Side-chain replacements in a nanobody directed at a DUF5678 domain-containing protein

The starting design is a nanobody that sits against its target mainly through CDR1 and CDR3. The target is a DUF5678 domain-containing protein from Omnitrophica WOR_2 bacterium GWA2_47_8. All structures and binding effects here are computed predictions, not laboratory measurements.

Target sequence: MQKHSHALDWMSAHPEEVDKHGGKWVAVTDGGIVASGDSLPEVSSVLRRKGMKLDDVMVMKVPRKDEEMLAFT

Starting design: QVQLVESGGGLVQTGDSLRLSCAASGRTFSNYLVGWFRQAPGKERELVAAIRSDGSRTYYADFAKGRFTISRDNAKNMLYLRMSSLKPEDTAVYYCAALALQNITLRAEYYAYWGQGTQVTVSS

Backbone model:
Amino acid sequence: MQKHSHALDWMSAHPEEVDKHGGKWVAVTDGGIVASGDSLPEVSSVLRRKGMKLDDVMVMKVPRKDEEMLAFT
Amino acid sequence: QVQLVESGGGLVQTGDSLRLSCAASGRTFSNYLVGWFRQAPGKERELVAAIRSDGSRTYYADFAKGRFTISRDNAKNMLYLRMSSLKPEDTAVYYCAALALQNITLRAEYYAYWGQGTQVTVSS
């Protein structure tokens, strides 16, 4: 079973919301993005203020649109 | 969640055509960007082609352009790769993979779900 499968499903269903965070790190749950920042420490700070830990959420860097363009064009 | 199974690989001759299929399970397949990667012996896994969840955009690696066509059928939960004018250099294990983002990327680490792979061997 894929860990964080519900967070992945949320992301796949909400591309417009995810795209708002291009180039940033995000923390995601089954209910959506709960923290966003330019670095992991920044995301960790937001999570801490919410009473959450990095281990409790799915964390990833959202690629920017130019990374998609660099993949091919 | 998504589960992926490839089929259609085999041994073919230079110049032949071959169609790979990827059968997906799970109700959310239609939300995922999907693609085909390949890995030749001693080489890194590389993106061959990708297609957005709604089919609105496709990507092809330079070596695939003009020879390979990616397509998807969301009603049947299927992804396809039609390969023509095959060359010995196309010999590899081909994988289908799914990504929760709609940003096409070469980086395999972003793809969350992977099939087991299907071998394609192209002889002279």

Residues are numbered sequentially along each chain, not by an antibody scheme. In CDR1, Thr28 and Tyr32 hydrogen bond to the target's helical Asp9. CDR3 covers the target's Leu8, Met11, Pro15, Met60 and Pro63, while Arg52 of CDR2 forms a salt bridge with Glu68 in a target loop. Below, replaced residues are always the binder's, and the partners they touch are the target's.

The first round makes the replacement L106N in CDR3, where the leucine has no stable contact. After L106N, the predicted affinity is higher. Asn106 rests against Met69, and the binder's Asn103 gains contact with Glu68. A smaller, polar side chain may let CDR3 settle closer to this target loop. The replacement is carried forward.

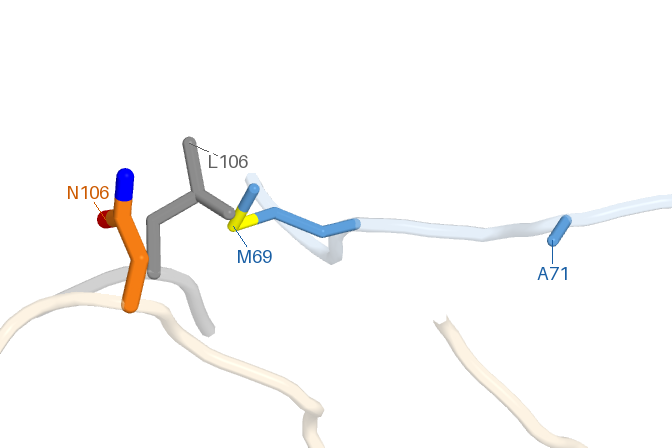
L106N near the target's Met69 and Ala71, with the old side chain gray, the new one orange and target residues blue. Dashes in these pictures mark polar contacts in a single prediction; the text follows the consensus of the predictions, so the two can differ.

The second round combines A112M and Y113V in CDR3. Both original residues touch Leu8 and Gln2, the alanine reaching Gln2 by a backbone hydrogen bond. The modelled hold on the target becomes much looser. The pose moves, the hydrogen bond disappears and Val113 only grazes its partners, suggesting that this patch prefers a small residue beside a broad ring.

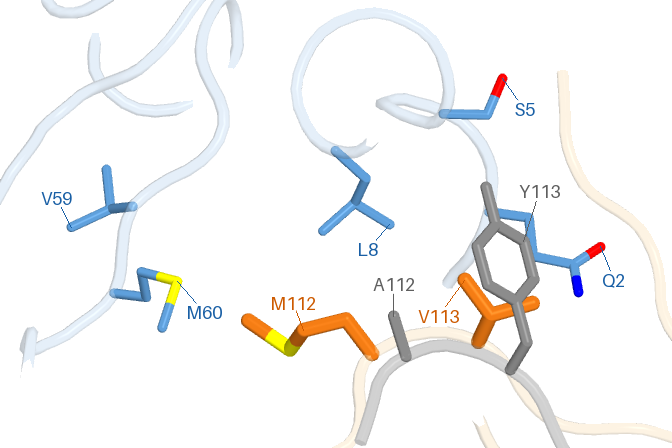
A112M and Y113V with the target's Gln2, Ser5 and Leu8.

The third round pairs I104Y with Y113M. Ile104 hydrogen bonds through its backbone to Glu68 and Met69, while Tyr113 lies against Gln2 and Leu8. This binder is predicted to bind far more weakly than the best design so far. No reliable pose emerges, so crowding at the target loop and loss of the ring at 113 both remain possible causes.

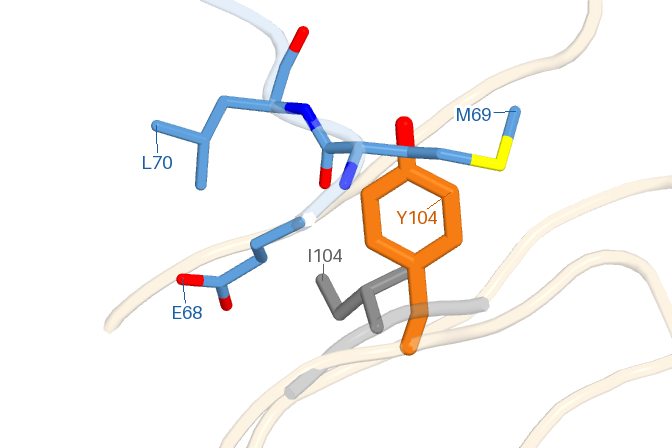
I104Y, overlaid on the earlier pose, with the target's Glu68, Met69 and Leu70.

The fourth round introduces R52N and A112V, replacing the arginine paired with Glu68 and the alanine touching Gln2 and Leu8. The variant is predicted to bind worse. Asn52 meets Phe72 instead, Val112 lacks the bond to Gln2, and the binder's Ala100 and Leu101 lose Leu8 and Met11, respectively. Added bulk at 112 may lift CDR3 off the helix, although the two effects cannot be separated.

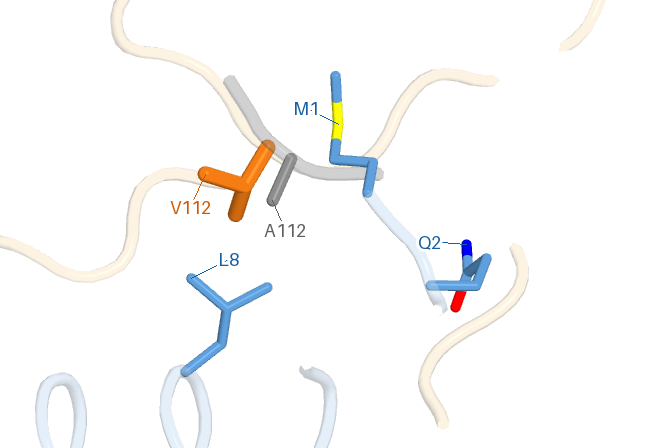
A112V with the target's Met1, Gln2 and Leu8.

The fifth round applies Y59F to a CDR2 tyrosine resting on Met69. The computed affinity is about the same, and the tyrosine stays. Phe59 keeps the contact, so the ring appears to matter more than its hydroxyl.

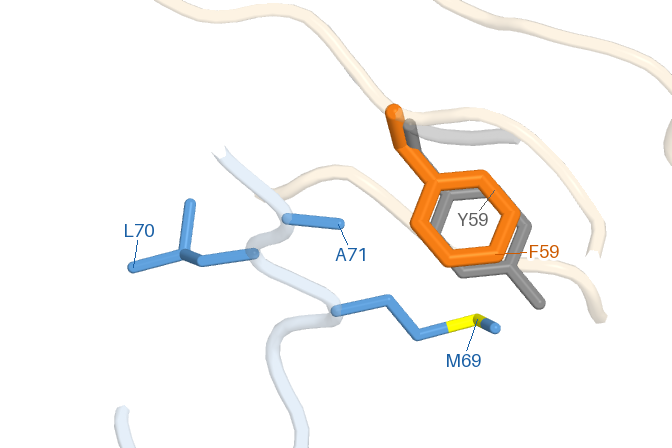
Y59F with the target's Met69, Leu70 and Ala71.

The sixth round tests T105L, at a CDR3 threonine that only brushes Met69. The predicted hold is much looser. Leu105 reaches Pro63, the pose shifts, and the binder's Tyr110 leaves Met60. The larger side chain probably makes its contact at the expense of the surrounding fit.

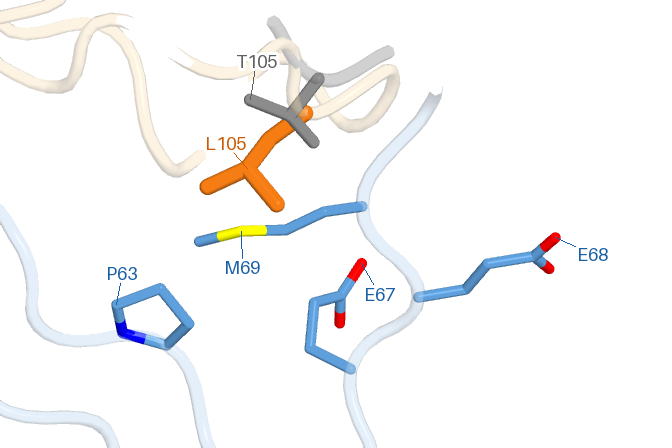
T105L, with the old binder overlaid on the new pose, near the target's Pro63, Glu68 and Met69.

The seventh round combines R52K and N106D, at residues touching Glu68 and Met69, respectively. This binder is expected to bind about as strongly as the best design so far, which is retained. Asp106 still meets Met69, while Lys52 finds no lasting partner. The salt bridge from 52 therefore seems dispensable, unless the aspartate compensates.

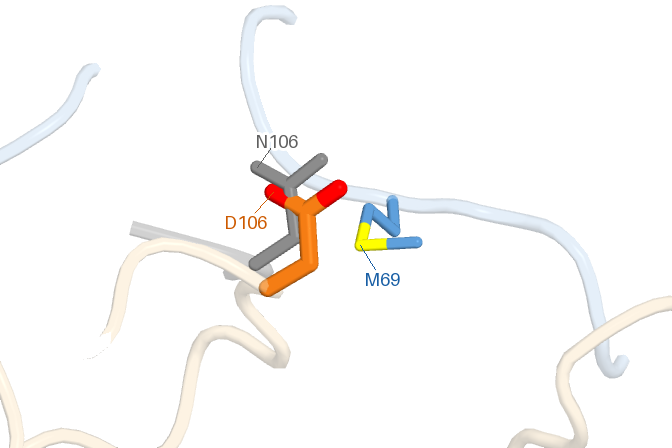
N106D beside the target's Met69.

The eighth round joins Y32D and R57N. Tyr32 hydrogen bonds to Leu8 and Asp9 and lies on Ser12, whereas Arg57 in CDR2 scarcely reaches Leu70. The variant is predicted to bind far worse, with no dependable pose. Removing the ring and placing a negative charge near Asp9 is a plausible cause, though R57N may contribute.

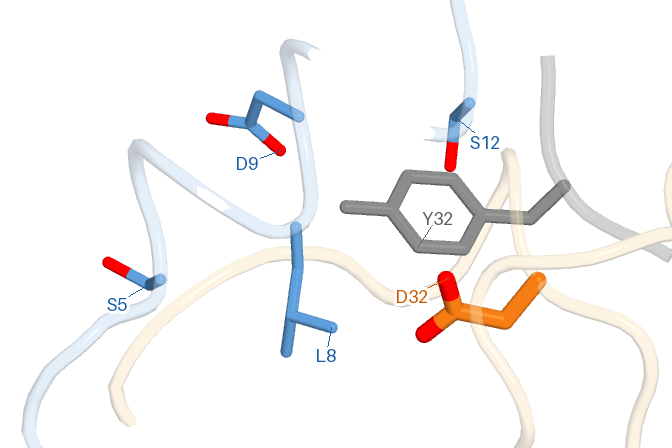
Y32D with the target's Leu8, Asp9 and Ser12.

The ninth round makes Y59F and N106Y, at two residues resting on Met69. After these replacements, the predicted affinity is lower. Tyr106 covers Met69 and Leu70, while Phe59 loses Met69 and only skims Leu70. Since Y59F alone was neutral, the new ring at 106 probably displaces its neighbour.

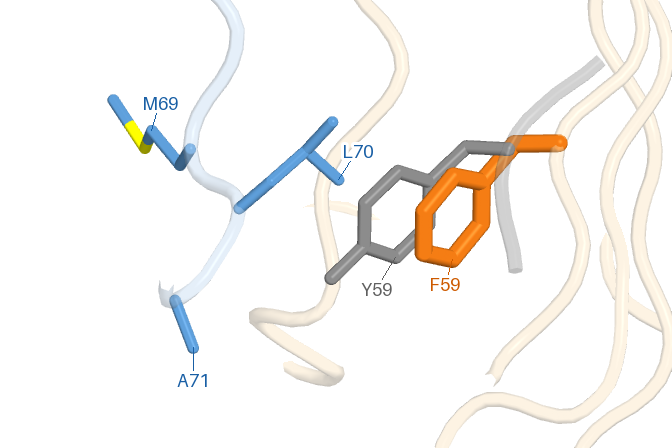
Y59F with the target's Met69, Leu70 and Ala71.

The tenth round pairs A100S with T105F, where the alanine touches Leu8 and the threonine grazes Met69. The modelled hold is much looser. Ser100 adds a backbone hydrogen bond to Ser12, and Phe105 reaches Pro63, Glu67 and Glu68. However, the binder's Leu101 loses Met11, and both it and Tyr110 lose Met60. The resemblance to T105L points toward bulk at 105.

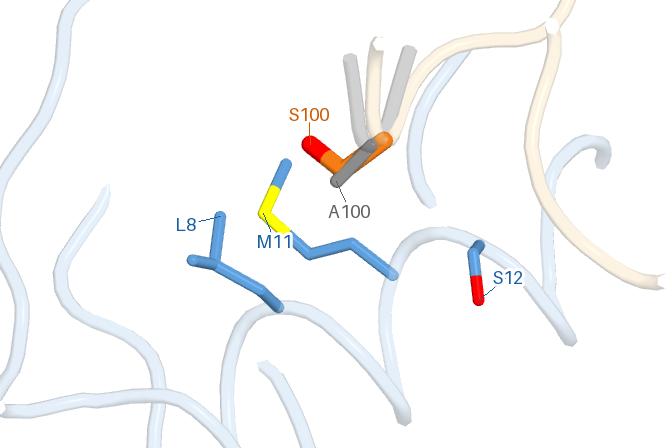
A100S with the target's Leu8, Met11 and Ser12.

The eleventh round tests N103S, at the asparagine lying against Glu68. This binder is predicted to bind about as strongly as the best design so far, and is not adopted. Serine preserves the contact, so a small polar side chain seems sufficient.

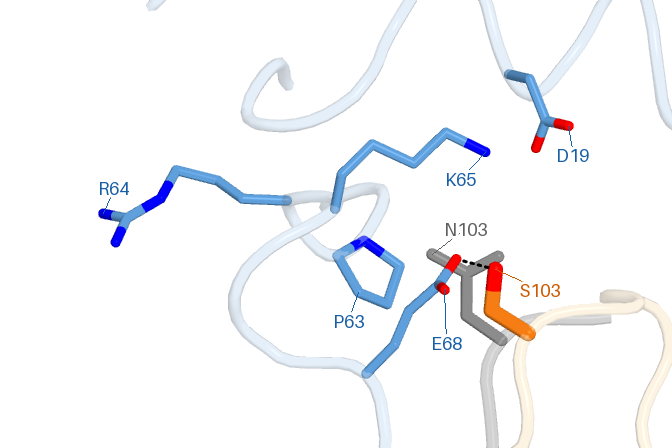
N103S with the target's Pro63, Lys65 and Glu68.

The twelfth round introduces T28R and N31Y in CDR1. Thr28 hydrogen bonds to Asp9, and Asn31 touches Ser12. The variant is predicted to bind far worse and has no trustworthy pose. Although arginine could in principle pair with Asp9, one or both larger side chains may not fit against the helix.

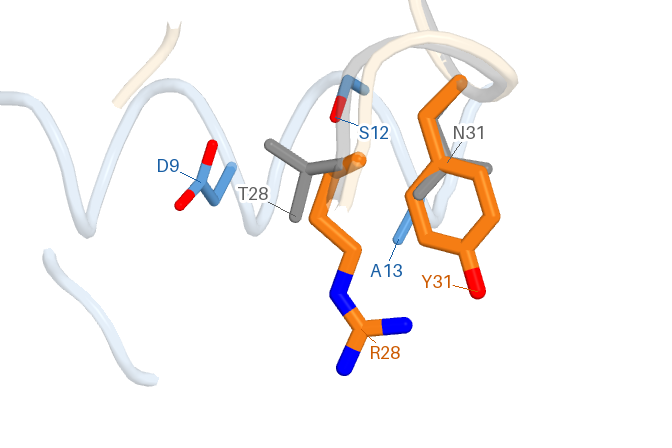
T28R and N31Y, overlaid on the earlier pose, with the target's Asp9, Ser12 and Ala13.

The thirteenth round combines L99A and N103T in CDR3. Leu99 has no persistent contact, and Asn103 touches Glu68. After this pair, the computed affinity is higher. Thr103 spans Pro63 and Glu68, the binder's Arg57 gains a salt bridge to Glu68, and its Ala100 reaches Ser12. Threonine's methyl group may suit the proline, while Ala99, still without a partner, could help CDR3 settle. Both are carried forward.

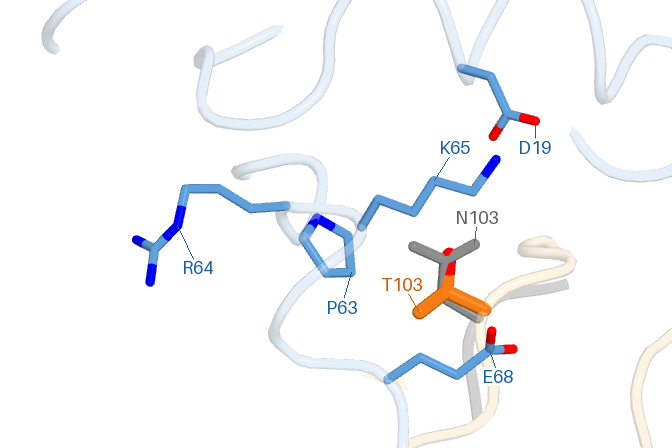
N103T with the target's Pro63, Lys65 and Glu68.

The fourteenth round makes R52Y and L101I. Arg52 pairs with Glu68, and Leu101 touches Met11, Met60 and Pro63. The predicted hold is tighter. Tyr52 lies against Glu68 and hydrogen bonds to it and Lys65, while the binder's Gln102 gains a backbone hydrogen bond to Lys65. Ile101 keeps only Pro63. The added polar contacts may explain the gain, though neither replacement is tested alone, and both are kept.

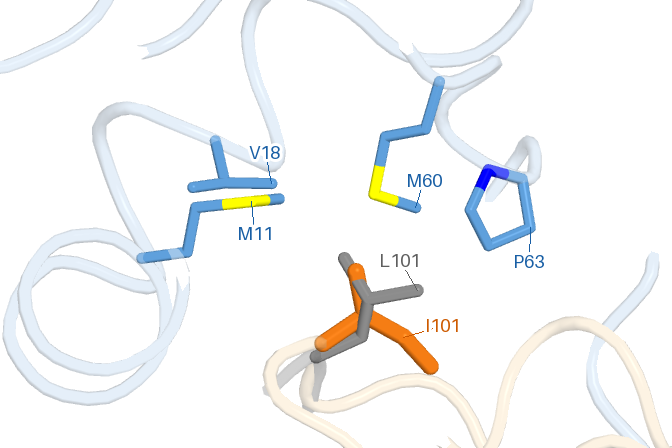
L101I with the target's Met11, Met60 and Pro63.

The fifteenth round pairs Y59W with I101V, where the tyrosine covers Met69 and Leu70 and the isoleucine touches Pro63. This binder is expected to bind about as strongly as the best design so far, which stands. Both new residues retain those partners, although the binder's Ile104 loses its packing against Met69. These positions seem to tolerate similar chemistry in a different size.

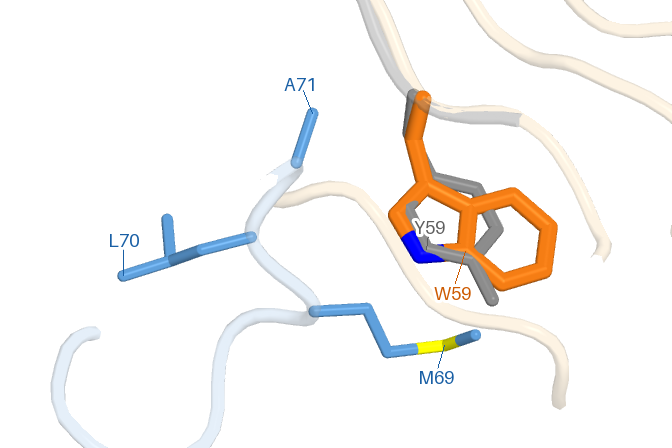
Y59W with the target's Met69, Leu70 and Ala71.

The sixteenth round introduces Q102L and T103F. Gln102 touches Pro15 and bonds to Lys65, while Thr103 sits against Pro63 and Glu68. The variant is predicted to bind far worse, and no convincing pose is found. Two hydrophobic replacements, one of them bulky, probably suit this charged stretch poorly.

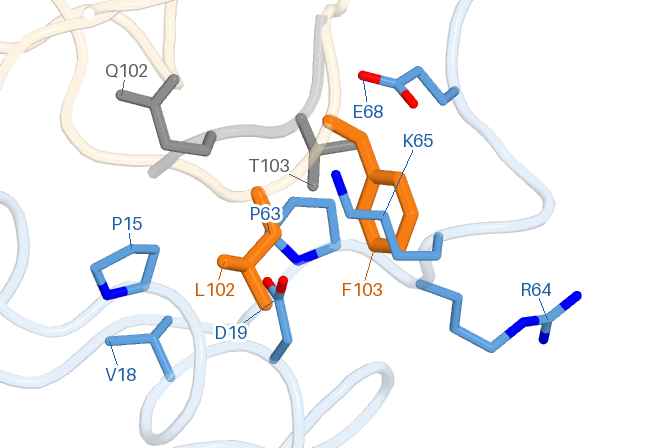
Q102L and T103F, overlaid on the earlier pose, with the target's Pro15, Pro63, Lys65 and Glu68.

The seventeenth round combines R57S and I101L, replacing the arginine now paired with Glu68 and the isoleucine on Pro63. The predicted affinity is far lower, without a reliable pose. Because earlier designs accommodated Leu101, loss of the salt bridge is the likelier cause, though it is not isolated.

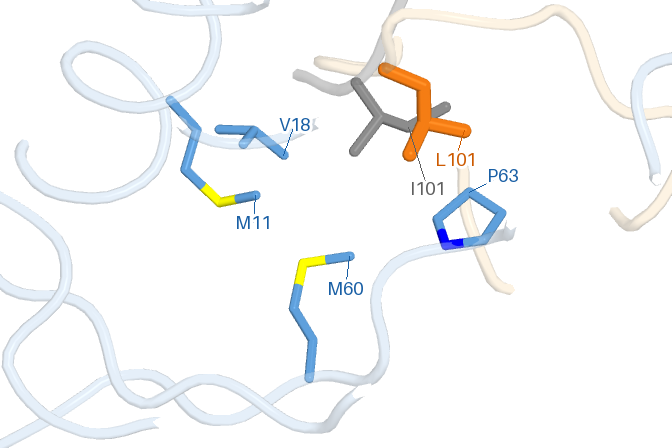
I101L, overlaid on the earlier pose, with the target's Met11, Met60 and Pro63.

The best design overall is that of the fourteenth round, carrying R52Y, L99A, L101I, N103T and L106N. It has a confidently modelled interface and is predicted to bind far better than the starting design.

Final design: QVQLVESGGGLVQTGDSLRLSCAASGRTFSNYLVGWFRQAPGKERELVAAIYSDGSRTYYADFAKGRFTISRDNAKNMLYLRMSSLKPEDTAVYYCAAAAIQTITNRAEYYAYWGQGTQVTVSS

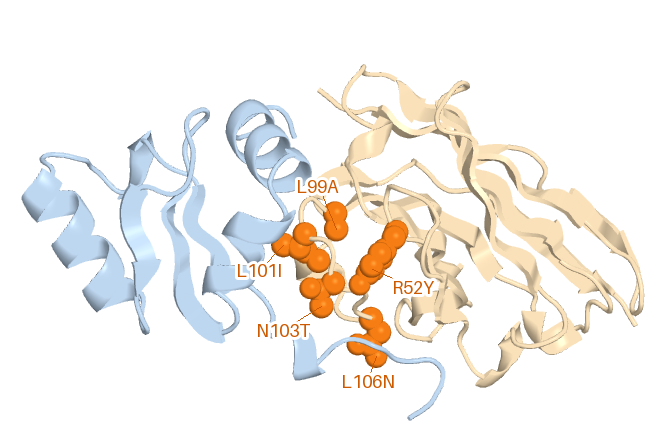
The final complex, with the target pale blue, the binder pale orange and side chains that differ from the start as orange spheres.

The predictions favor a binder that holds both the target's Leu8–Ser12 helical face and its Pro63–Leu70 loop. At the helix, they favor compact polar residues at binder positions 28 and 31, the hydrogen-bonding Tyr32, and small Ala100 and Ala112 beside the Tyr113 ring. At the loop, they favor Tyr52 and Arg57 facing Glu68, an aromatic ring at 59, a branched aliphatic residue at 101, and Gln102 and Ile104 with their backbone hydrogen bonds. Small polar residues suit 103, 105 and 106, and Tyr110 should stay on the target's Met60. Much of this rests on paired replacements, but the predictions disfavor negative charge near the target's Asp9 and added bulk at binder positions 28, 31, 103 to 106 and 112, most clearly at 105, where a new contact comes at the cost of an established one.